The target is the UPF0102 protein IM764_09075 from Corynebacterium.

Target sequence: MTTRHLGNAGEDMAVAYLTTLGWTILERNYTCRYGELDIVALPDNQRADVLAFIEVKYRARTFFGTGLEAVTVTKQRKVSLAATHWMSERRKQLDAAGAHRPHVRFDVMDIGPAGVRDHVMGAW

Starting minibinder sequence: MSEIKKKAEKYAEEDHGEEILKNSPGDYEIILDLAEKFGIKVEDKDEFIDVALDVFQEFFEKQEKKQ

Structure prediction before any mutation:
């Protein structure tokens, strides 16, 4: 199993988890010249006041007490630029969904073989 | 376009460089506020956003090379 296949499985788990919670998934695996976005979602599609950009970290195991490595500043910048580019491309669709100027939030999801270990909302 | 690019470059290079680094200046809201401040027409906002993103990306790359 390649690293790409492991990443896809982790992302599938993340999407299933979020969908069970009633989140609306707007985008997966978006790439542009500024960076990449794993998942774009609306936590509450009725209000559409928060737009979440979610980085998925798949780890087959976690070492006791080490904690997950924070998303680097360089990665944070790339995700922020990519998120803004995505929002610019999707502005009409966001407006139609009532998400005219949503609060942008950046999350991290830690995924293991048994599923979602943690979902850090507003990680940066 | 040239005028739009000059405005974005001036903002990134003047007294806002450190603020950009702290506040994630790729933020959609910040760029929209700059568009309003600069009087960018509604039909030109998408173009301004693209130009601003290019300028901010270039600024971040320069900062990383200084380290």

All structures and effects on binding described here are computed, not measured.

## Variant 1: Leu53Gln

Leu53, in the binder's third helix, lies against Tyr34, Leu81, Thr84 and His85 of the target. Replacing it with glutamine is predicted to impair binding severely, and the starting design remains the running best. The variant cannot be placed reliably on the target. A likely cause is the cost of burying a polar amide in a largely nonpolar site.

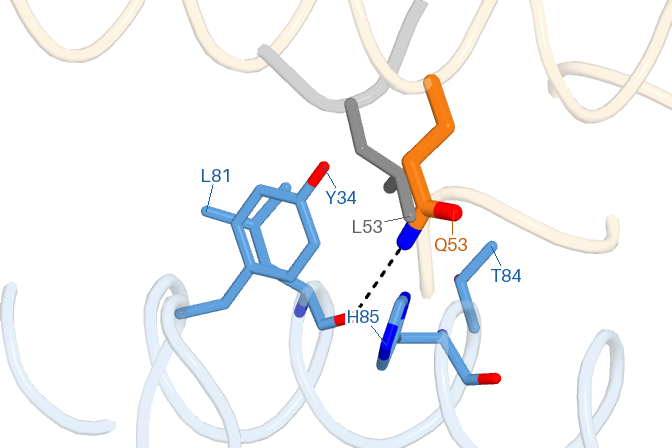
Leu53Gln, with the old side chain in gray, the new one in orange, and target residues Tyr34, Leu81, Thr84 and His85 in blue. Only one of the repeated predictions is pictured each time, with dashes for its possible hydrogen bonds; the description keeps to bonds found in a majority of the models.

## Variant 2: Gln57Thr

One turn along the same helix, binder Gln57 touches target Tyr34 and Leu81. With threonine here, the design is predicted to bind more weakly. Its binding geometry is uncertain, but the short, β-branched threonine may fall short of these partners and is also less suited to a helix.

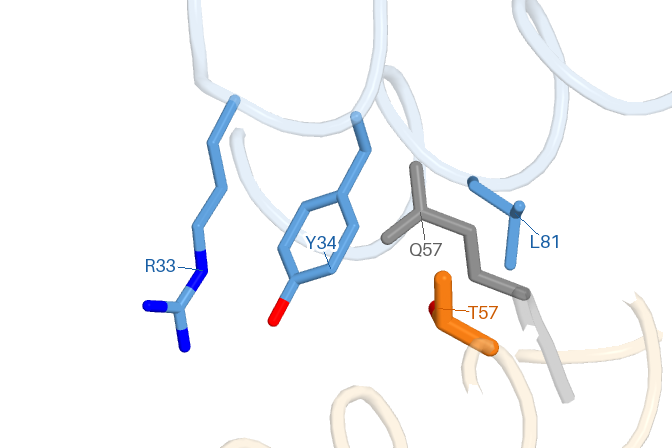
Gln57Thr beside target Arg33, Tyr34 and Leu81.

## Variant 3: Leu53Phe

This mutation puts an aromatic ring where binder Leu53 meets target Tyr34, Leu81, Thr84 and His85. The variant is far inferior by the score and yields no trustworthy model of the complex. Since phenylalanine is also hydrophobic, the site probably selects for size and shape as well.

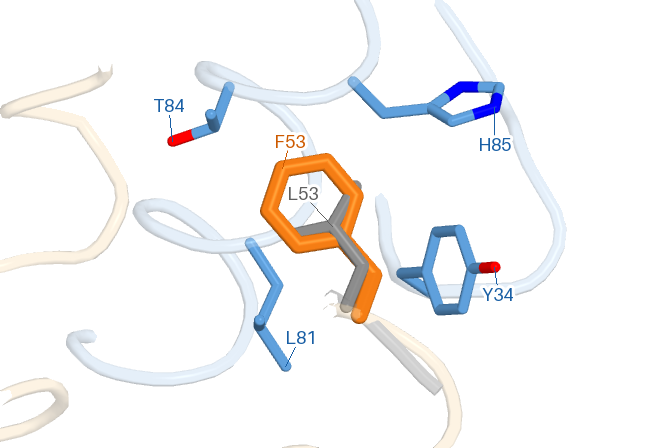
Leu53Phe among target Tyr34, Leu81, Thr84 and His85.

## Variant 4: Phe60Val

Phe60, further along the binder's third helix, rests against target Arg77 and Leu81. Valine in its place is predicted to be harmful. The new contacts cannot be assigned with confidence, though valine plausibly lacks the reach to cover the aliphatic stretch of the arginine.

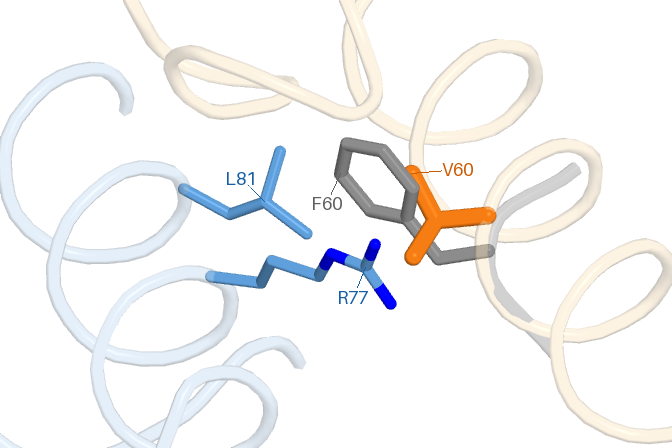
Phe60Val, laid onto the earlier design's pose, with target Arg77 and Leu81.

## Variant 5: Glu29Asn

In the binder's second helix, Glu29 forms a salt bridge with target Arg101. The change to a shorter, neutral asparagine is predicted to improve binding, and this variant becomes the running best. Asn29 lies against Arg101 and hydrogen bonds to the backbone of target Pro102. An amide can donate a hydrogen bond to a backbone carbonyl, which a carboxylate cannot. The lost salt bridge may cost little because binder Asp33 also pairs with Arg101.

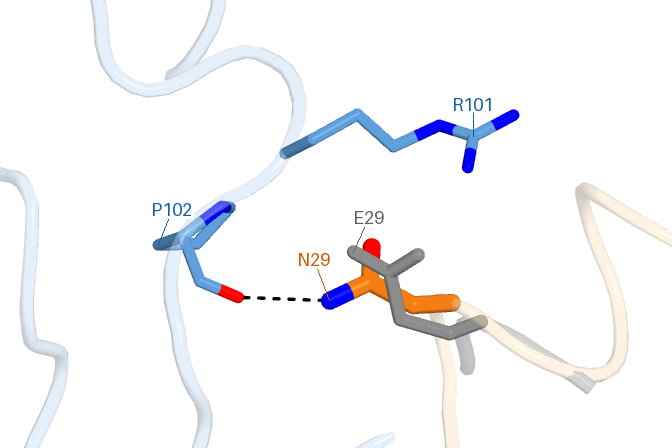
Glu29Asn next to target Arg101 and Pro102.

## Variant 6: Ile49Tyr

Tyrosine replaces Ile49, a residue of the binder's third helix that contacts target Ser88. Much weaker binding is predicted, and no dependable arrangement of the two chains emerges. The long, rigid phenol may not fit where the binder and target helices meet.

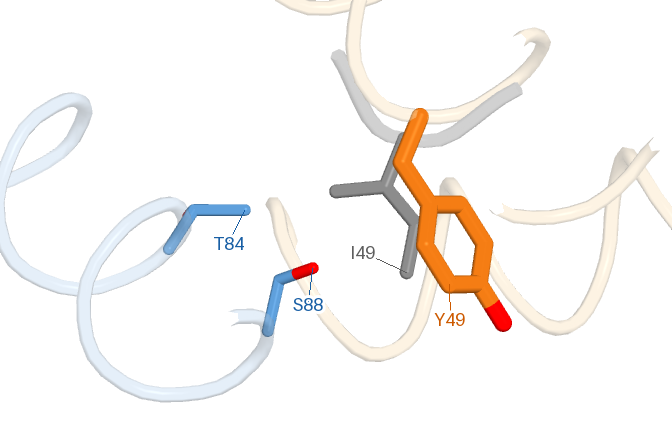
Ile49Tyr opposite target Thr84 and Ser88.

## Variant 7: Leu32Asp

Leu32, in the binder's second helix, leans on target Arg101. Aspartate at this position is predicted to impair binding. Asp32 only grazes the arginine, and target Thr84 loses its hydrogen bonds to the backbone of binder Gly26 and Tyr28, along with its packing against Tyr28. The likely lesson is that an opposite charge near an arginine need not make up for lost nonpolar contact.

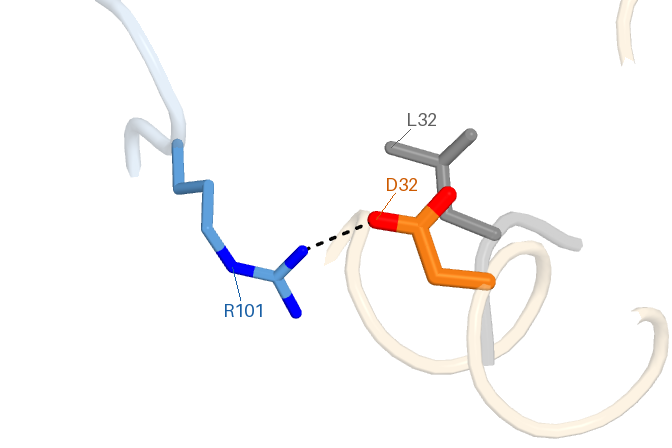
Leu32Asp beside target Arg101.

## Variant 8: Leu53Thr

Here the smaller threonine takes the place of binder Leu53 among target Tyr34, Leu81, Thr84 and His85. The mutation is predicted to be very harmful, and the complex is poorly defined. Threonine probably leaves part of the site empty while bringing a hydroxyl into it.

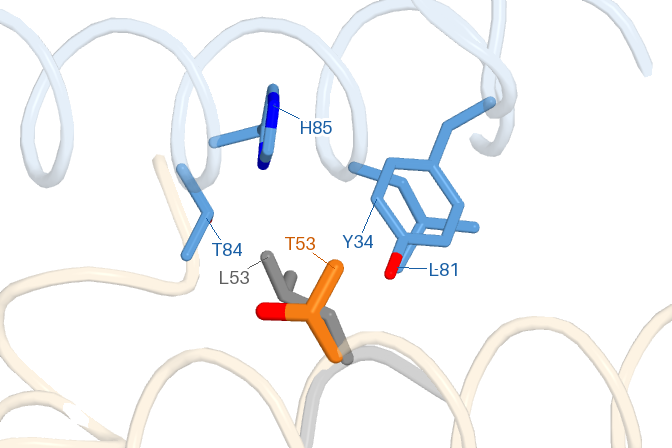
Leu53Thr with target Tyr34, Leu81, Thr84 and His85.

## Variant 9: Asn29Asp

Binder Asn29 touches target Arg101 and hydrogen bonds to the backbone of Pro102. Aspartate, nearly identical in shape but charged, is inferior by the score, so asparagine stays. Asp29 keeps the contact with Arg101 and adds a salt bridge, but the bond to Pro102 disappears. Binder Leu32 also parts from Arg101, and the backbone of binder Tyr28 loses its hydrogen bond to target Thr84. In this design, those losses together appear to outweigh the new charge pair.

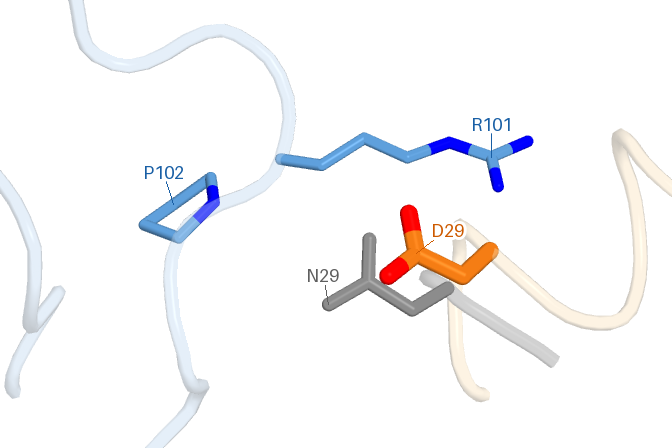
Asn29Asp next to target Arg101 and Pro102.

## Variant 10: Gln57Phe

Phenylalanine replaces binder Gln57, which contacts target Tyr34 and Leu81. The mutation is predicted to be harmless but brings no clear gain, and it is not carried forward. The ring touches the same residues. Taken with the threonine variant, this suggests that reach matters more here than the amide does.

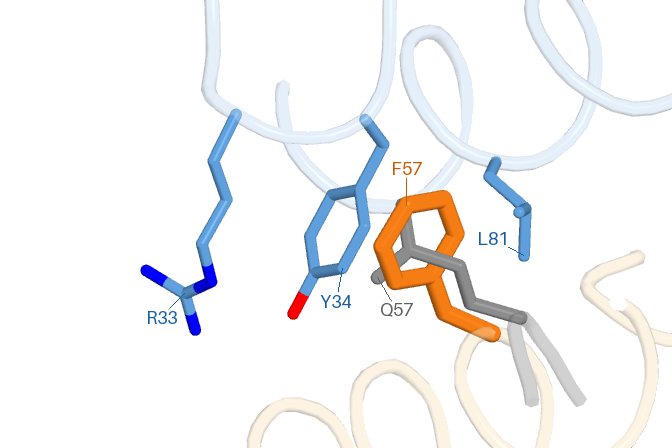
Gln57Phe beside target Arg33, Tyr34 and Leu81.

## Variant 11: Lys45Asp

Lys45, in the binder's third helix, makes only glancing contact with target Arg91. Reversing its charge with aspartate is predicted to impair binding greatly. No reliable complex is obtained, and the lysine's contacts do not explain the result, since simple electrostatics would favor an acid near an arginine. One possibility is that another negative charge between binder Asp44 and Asp46 destabilizes the binder itself.

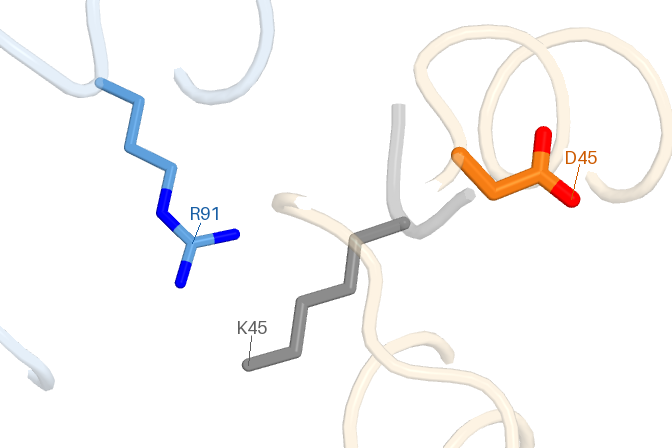
Lys45Asp near target Arg91.

## Variant 12: Leu53Tyr

Binder Leu53, surrounded by target Tyr34, Leu81, Thr84 and His85, is changed to tyrosine. This variant is predicted to bind far more weakly, and its position on the target is unresolved. With glutamine, threonine and both aromatic residues all strongly disfavored, the site seems to need both the shape and the nonpolar character of leucine.

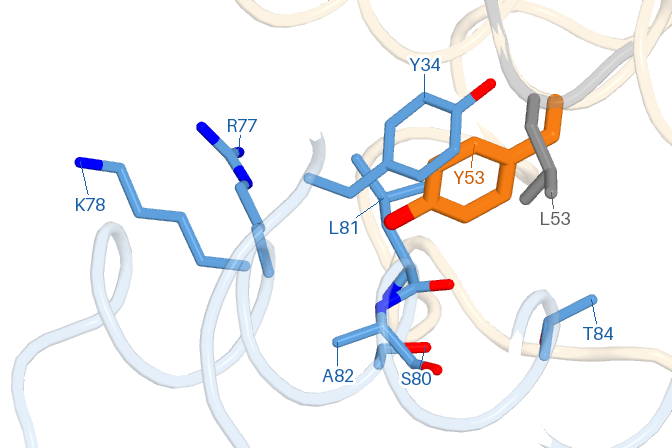
Leu53Tyr, laid onto the earlier design's pose, with target residues including Tyr34, Ser80, Leu81 and Thr84.

## Variant 13: Phe60Leu

Leucine replaces the ring of binder Phe60, which contacts target Arg77 and Leu81. Predicted binding is essentially unchanged, and the running best keeps phenylalanine. Leu60 retains the contact with Arg77, though not with Leu81. An aromatic ring thus appears dispensable, and leucine may do better than valine because it is longer and more at home in a helix.

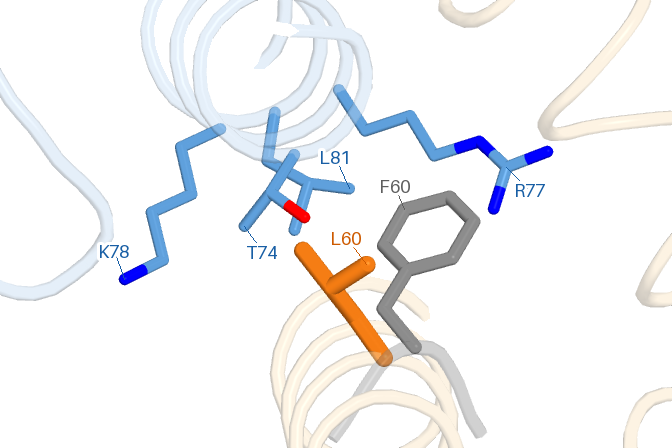
Phe60Leu with target Thr74, Arg77, Lys78 and Leu81.

## Variant 14: Asp27Leu

Asp27, at the start of the binder's second helix, brushes target Ser80 and Thr84. Leucine here is predicted to be helpful and joins Asn29 in the running best. Leu27 reaches target Leu81, and the neighboring contacts rearrange. The backbone of binder Ser24 hydrogen bonds to target Ser80, binder Pro25 meets target Phe106, and binder Tyr28 meets target Ser88. Meanwhile, the backbone hydrogen bonds from binder Gly26 and Tyr28 to target Thr84 are lost. Trading a poorly engaged charge for nonpolar packing probably more than repays that loss.

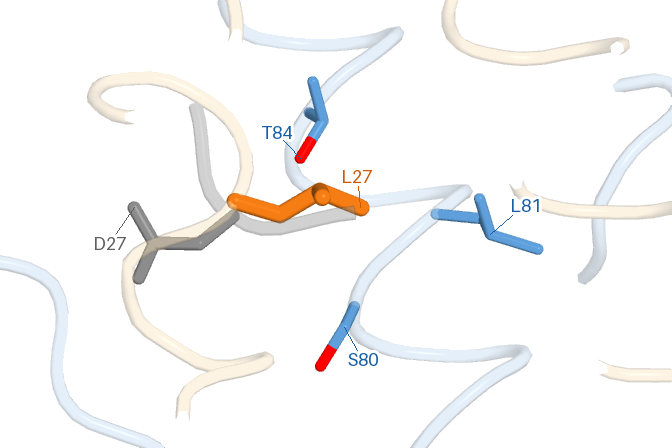
Asp27Leu opposite target Ser80, Leu81 and Thr84.

## Variant 15: Ser24Leu

Ser24, in the loop before the binder's second helix, hydrogen bonds to target Ser80 through its backbone. The leucine variant is superior by the score and becomes the running best. In place of that bond, Leu24 nestles among target Gln76, Arg77, Ser80 and Trp124, and binder Pro25 now touches Trp124 too. The gain likely comes from burying surface that serine is too small to cover.

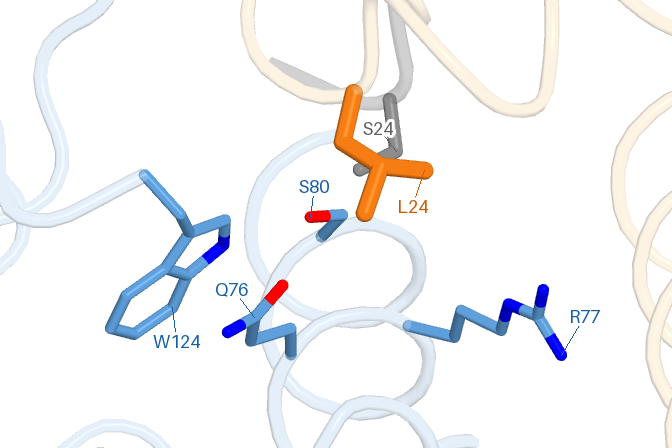
Ser24Leu among target Gln76, Arg77, Ser80 and Trp124.

## Variant 16: Gln63Glu

Near the end of the binder's third helix, Gln63 has only marginal contact with target Arg77. Glutamate leaves predicted binding about the same and is not retained. It too stays at the fringe of the arginine and forms no salt bridge, so its charge probably contributes little.

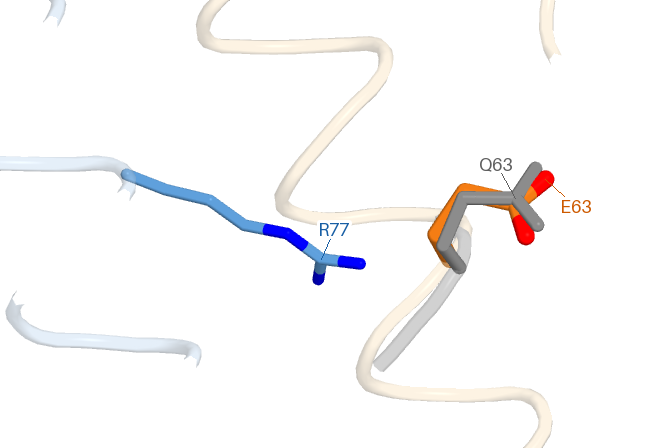
Gln63Glu near target Arg77.

## Variant 17: Glu36Asp

Glu36, in the binder's second helix, forms a salt bridge with target Arg101. Shortening it to aspartate is predicted to be neutral, and the running best is unchanged. The salt bridge persists, suggesting that either acid can reach the flexible arginine. Binder Lys45 also no longer sits close to the like charge of target Arg91, without evident benefit.

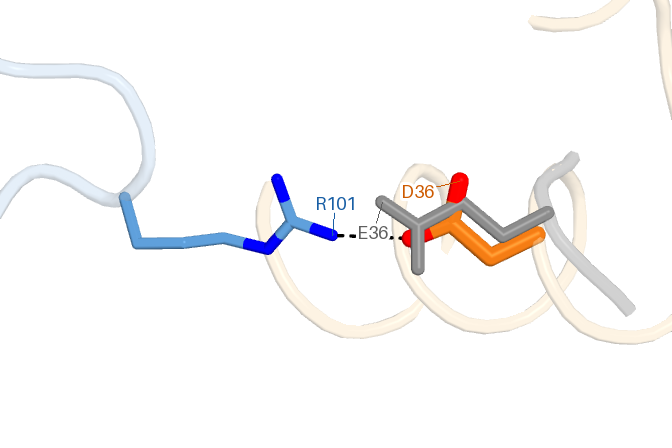
Glu36Asp beside target Arg101.

## Variant 18: Asn29Asp

Aspartate again replaces Asn29, now in a binder carrying Leu24 and Leu27, where the asparagine still touches target Arg101 and bonds to the backbone of Pro102. The variant is about level by the score, and Asn29 is kept. As before, Asp29 exchanges the hydrogen bond for a salt bridge with Arg101, but this time no contacts are lost elsewhere. The added leucines may steady the interface enough to make the exchange an even one.

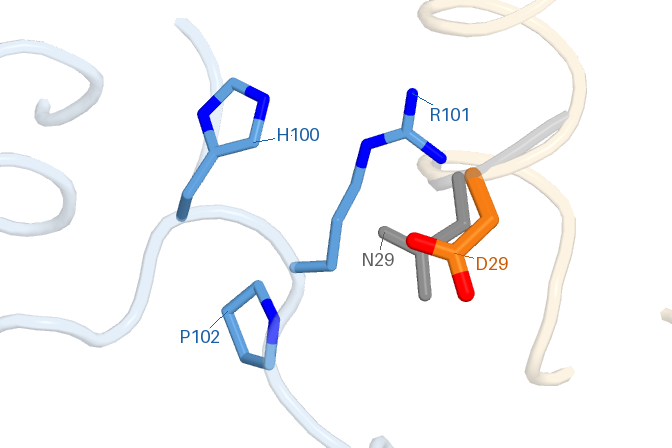
Asn29Asp with target His100, Arg101 and Pro102.

## Variant 19: Ala8Leu

Ala8, in the binder's first helix, has no consistent contact with the target. Leucine at this position is predicted to improve binding and enters the running best. Leu8 makes no lasting contact either, so the interface does not explain the gain. The larger side chain might improve packing between the binder's own helices.

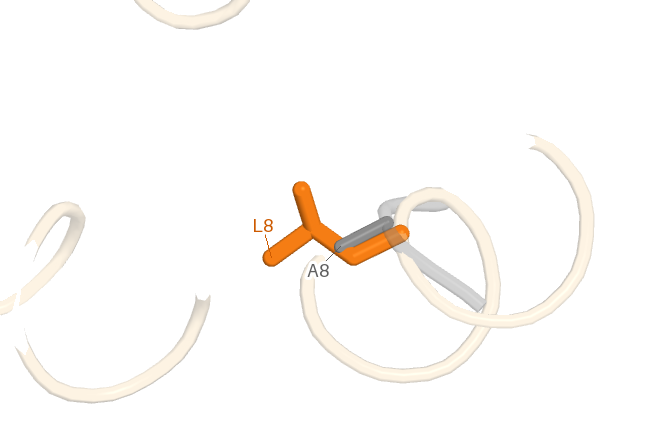
Ala8Leu, with no target residue close enough to be drawn.

## The resulting design

The best design overall carries Ala8Leu + Ser24Leu + Asp27Leu + Glu29Asn. It is far superior to the starting design by the score, and its interface is modelled with confidence.

Final sequence: MSEIKKKLEKYAEEDHGEEILKNLPGLYNIILDLAEKFGIKVEDKDEFIDVALDVFQEFFEKQEKKQ

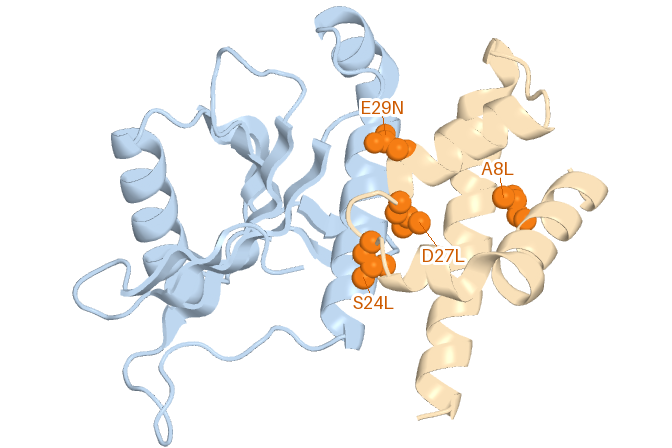
The whole final complex, with the target in pale blue, the binder in pale orange, and the side chains that differ from the start as orange spheres.

## What the target wants from a binder

The predictions favor well-fitted nonpolar contact along the target helix that bears Arg77, Leu81 and Thr84. At its center, binder position 53 strongly prefers leucine to every alternative tried, and position 49 strongly prefers isoleucine to tyrosine. Positions 57 and 60 appear to need mainly reach, accepting glutamine or phenylalanine at the former and phenylalanine or leucine at the latter. Leucines at binder positions 24 and 27 add packing against target Trp124 and Leu81, respectively, alongside the contacts of binder Pro25 and Tyr28. Away from the interface, leucine is favored over alanine at position 8.

Around this core, the predictions favor specific partners for the target's arginines. Target Arg101 is flanked by binder Leu32, Asp33 and either acid at position 36. Asparagine is the most dependable choice at position 29, with aspartate matching it only in the design carrying Leu24 and Leu27. Binder Asp46, Asp54 and Glu64 pair with target Arg91, Arg33 and Arg77, respectively, although no variant tests their contribution.

The predictions disfavor aromatic or polar residues at binder position 53, tyrosine at 49, and short β-branched residues at 57 and 60. They also argue against adding an acid merely because a target arginine is near: doing so is predicted to be neutral at position 63, harmful at 32 and very harmful at 45.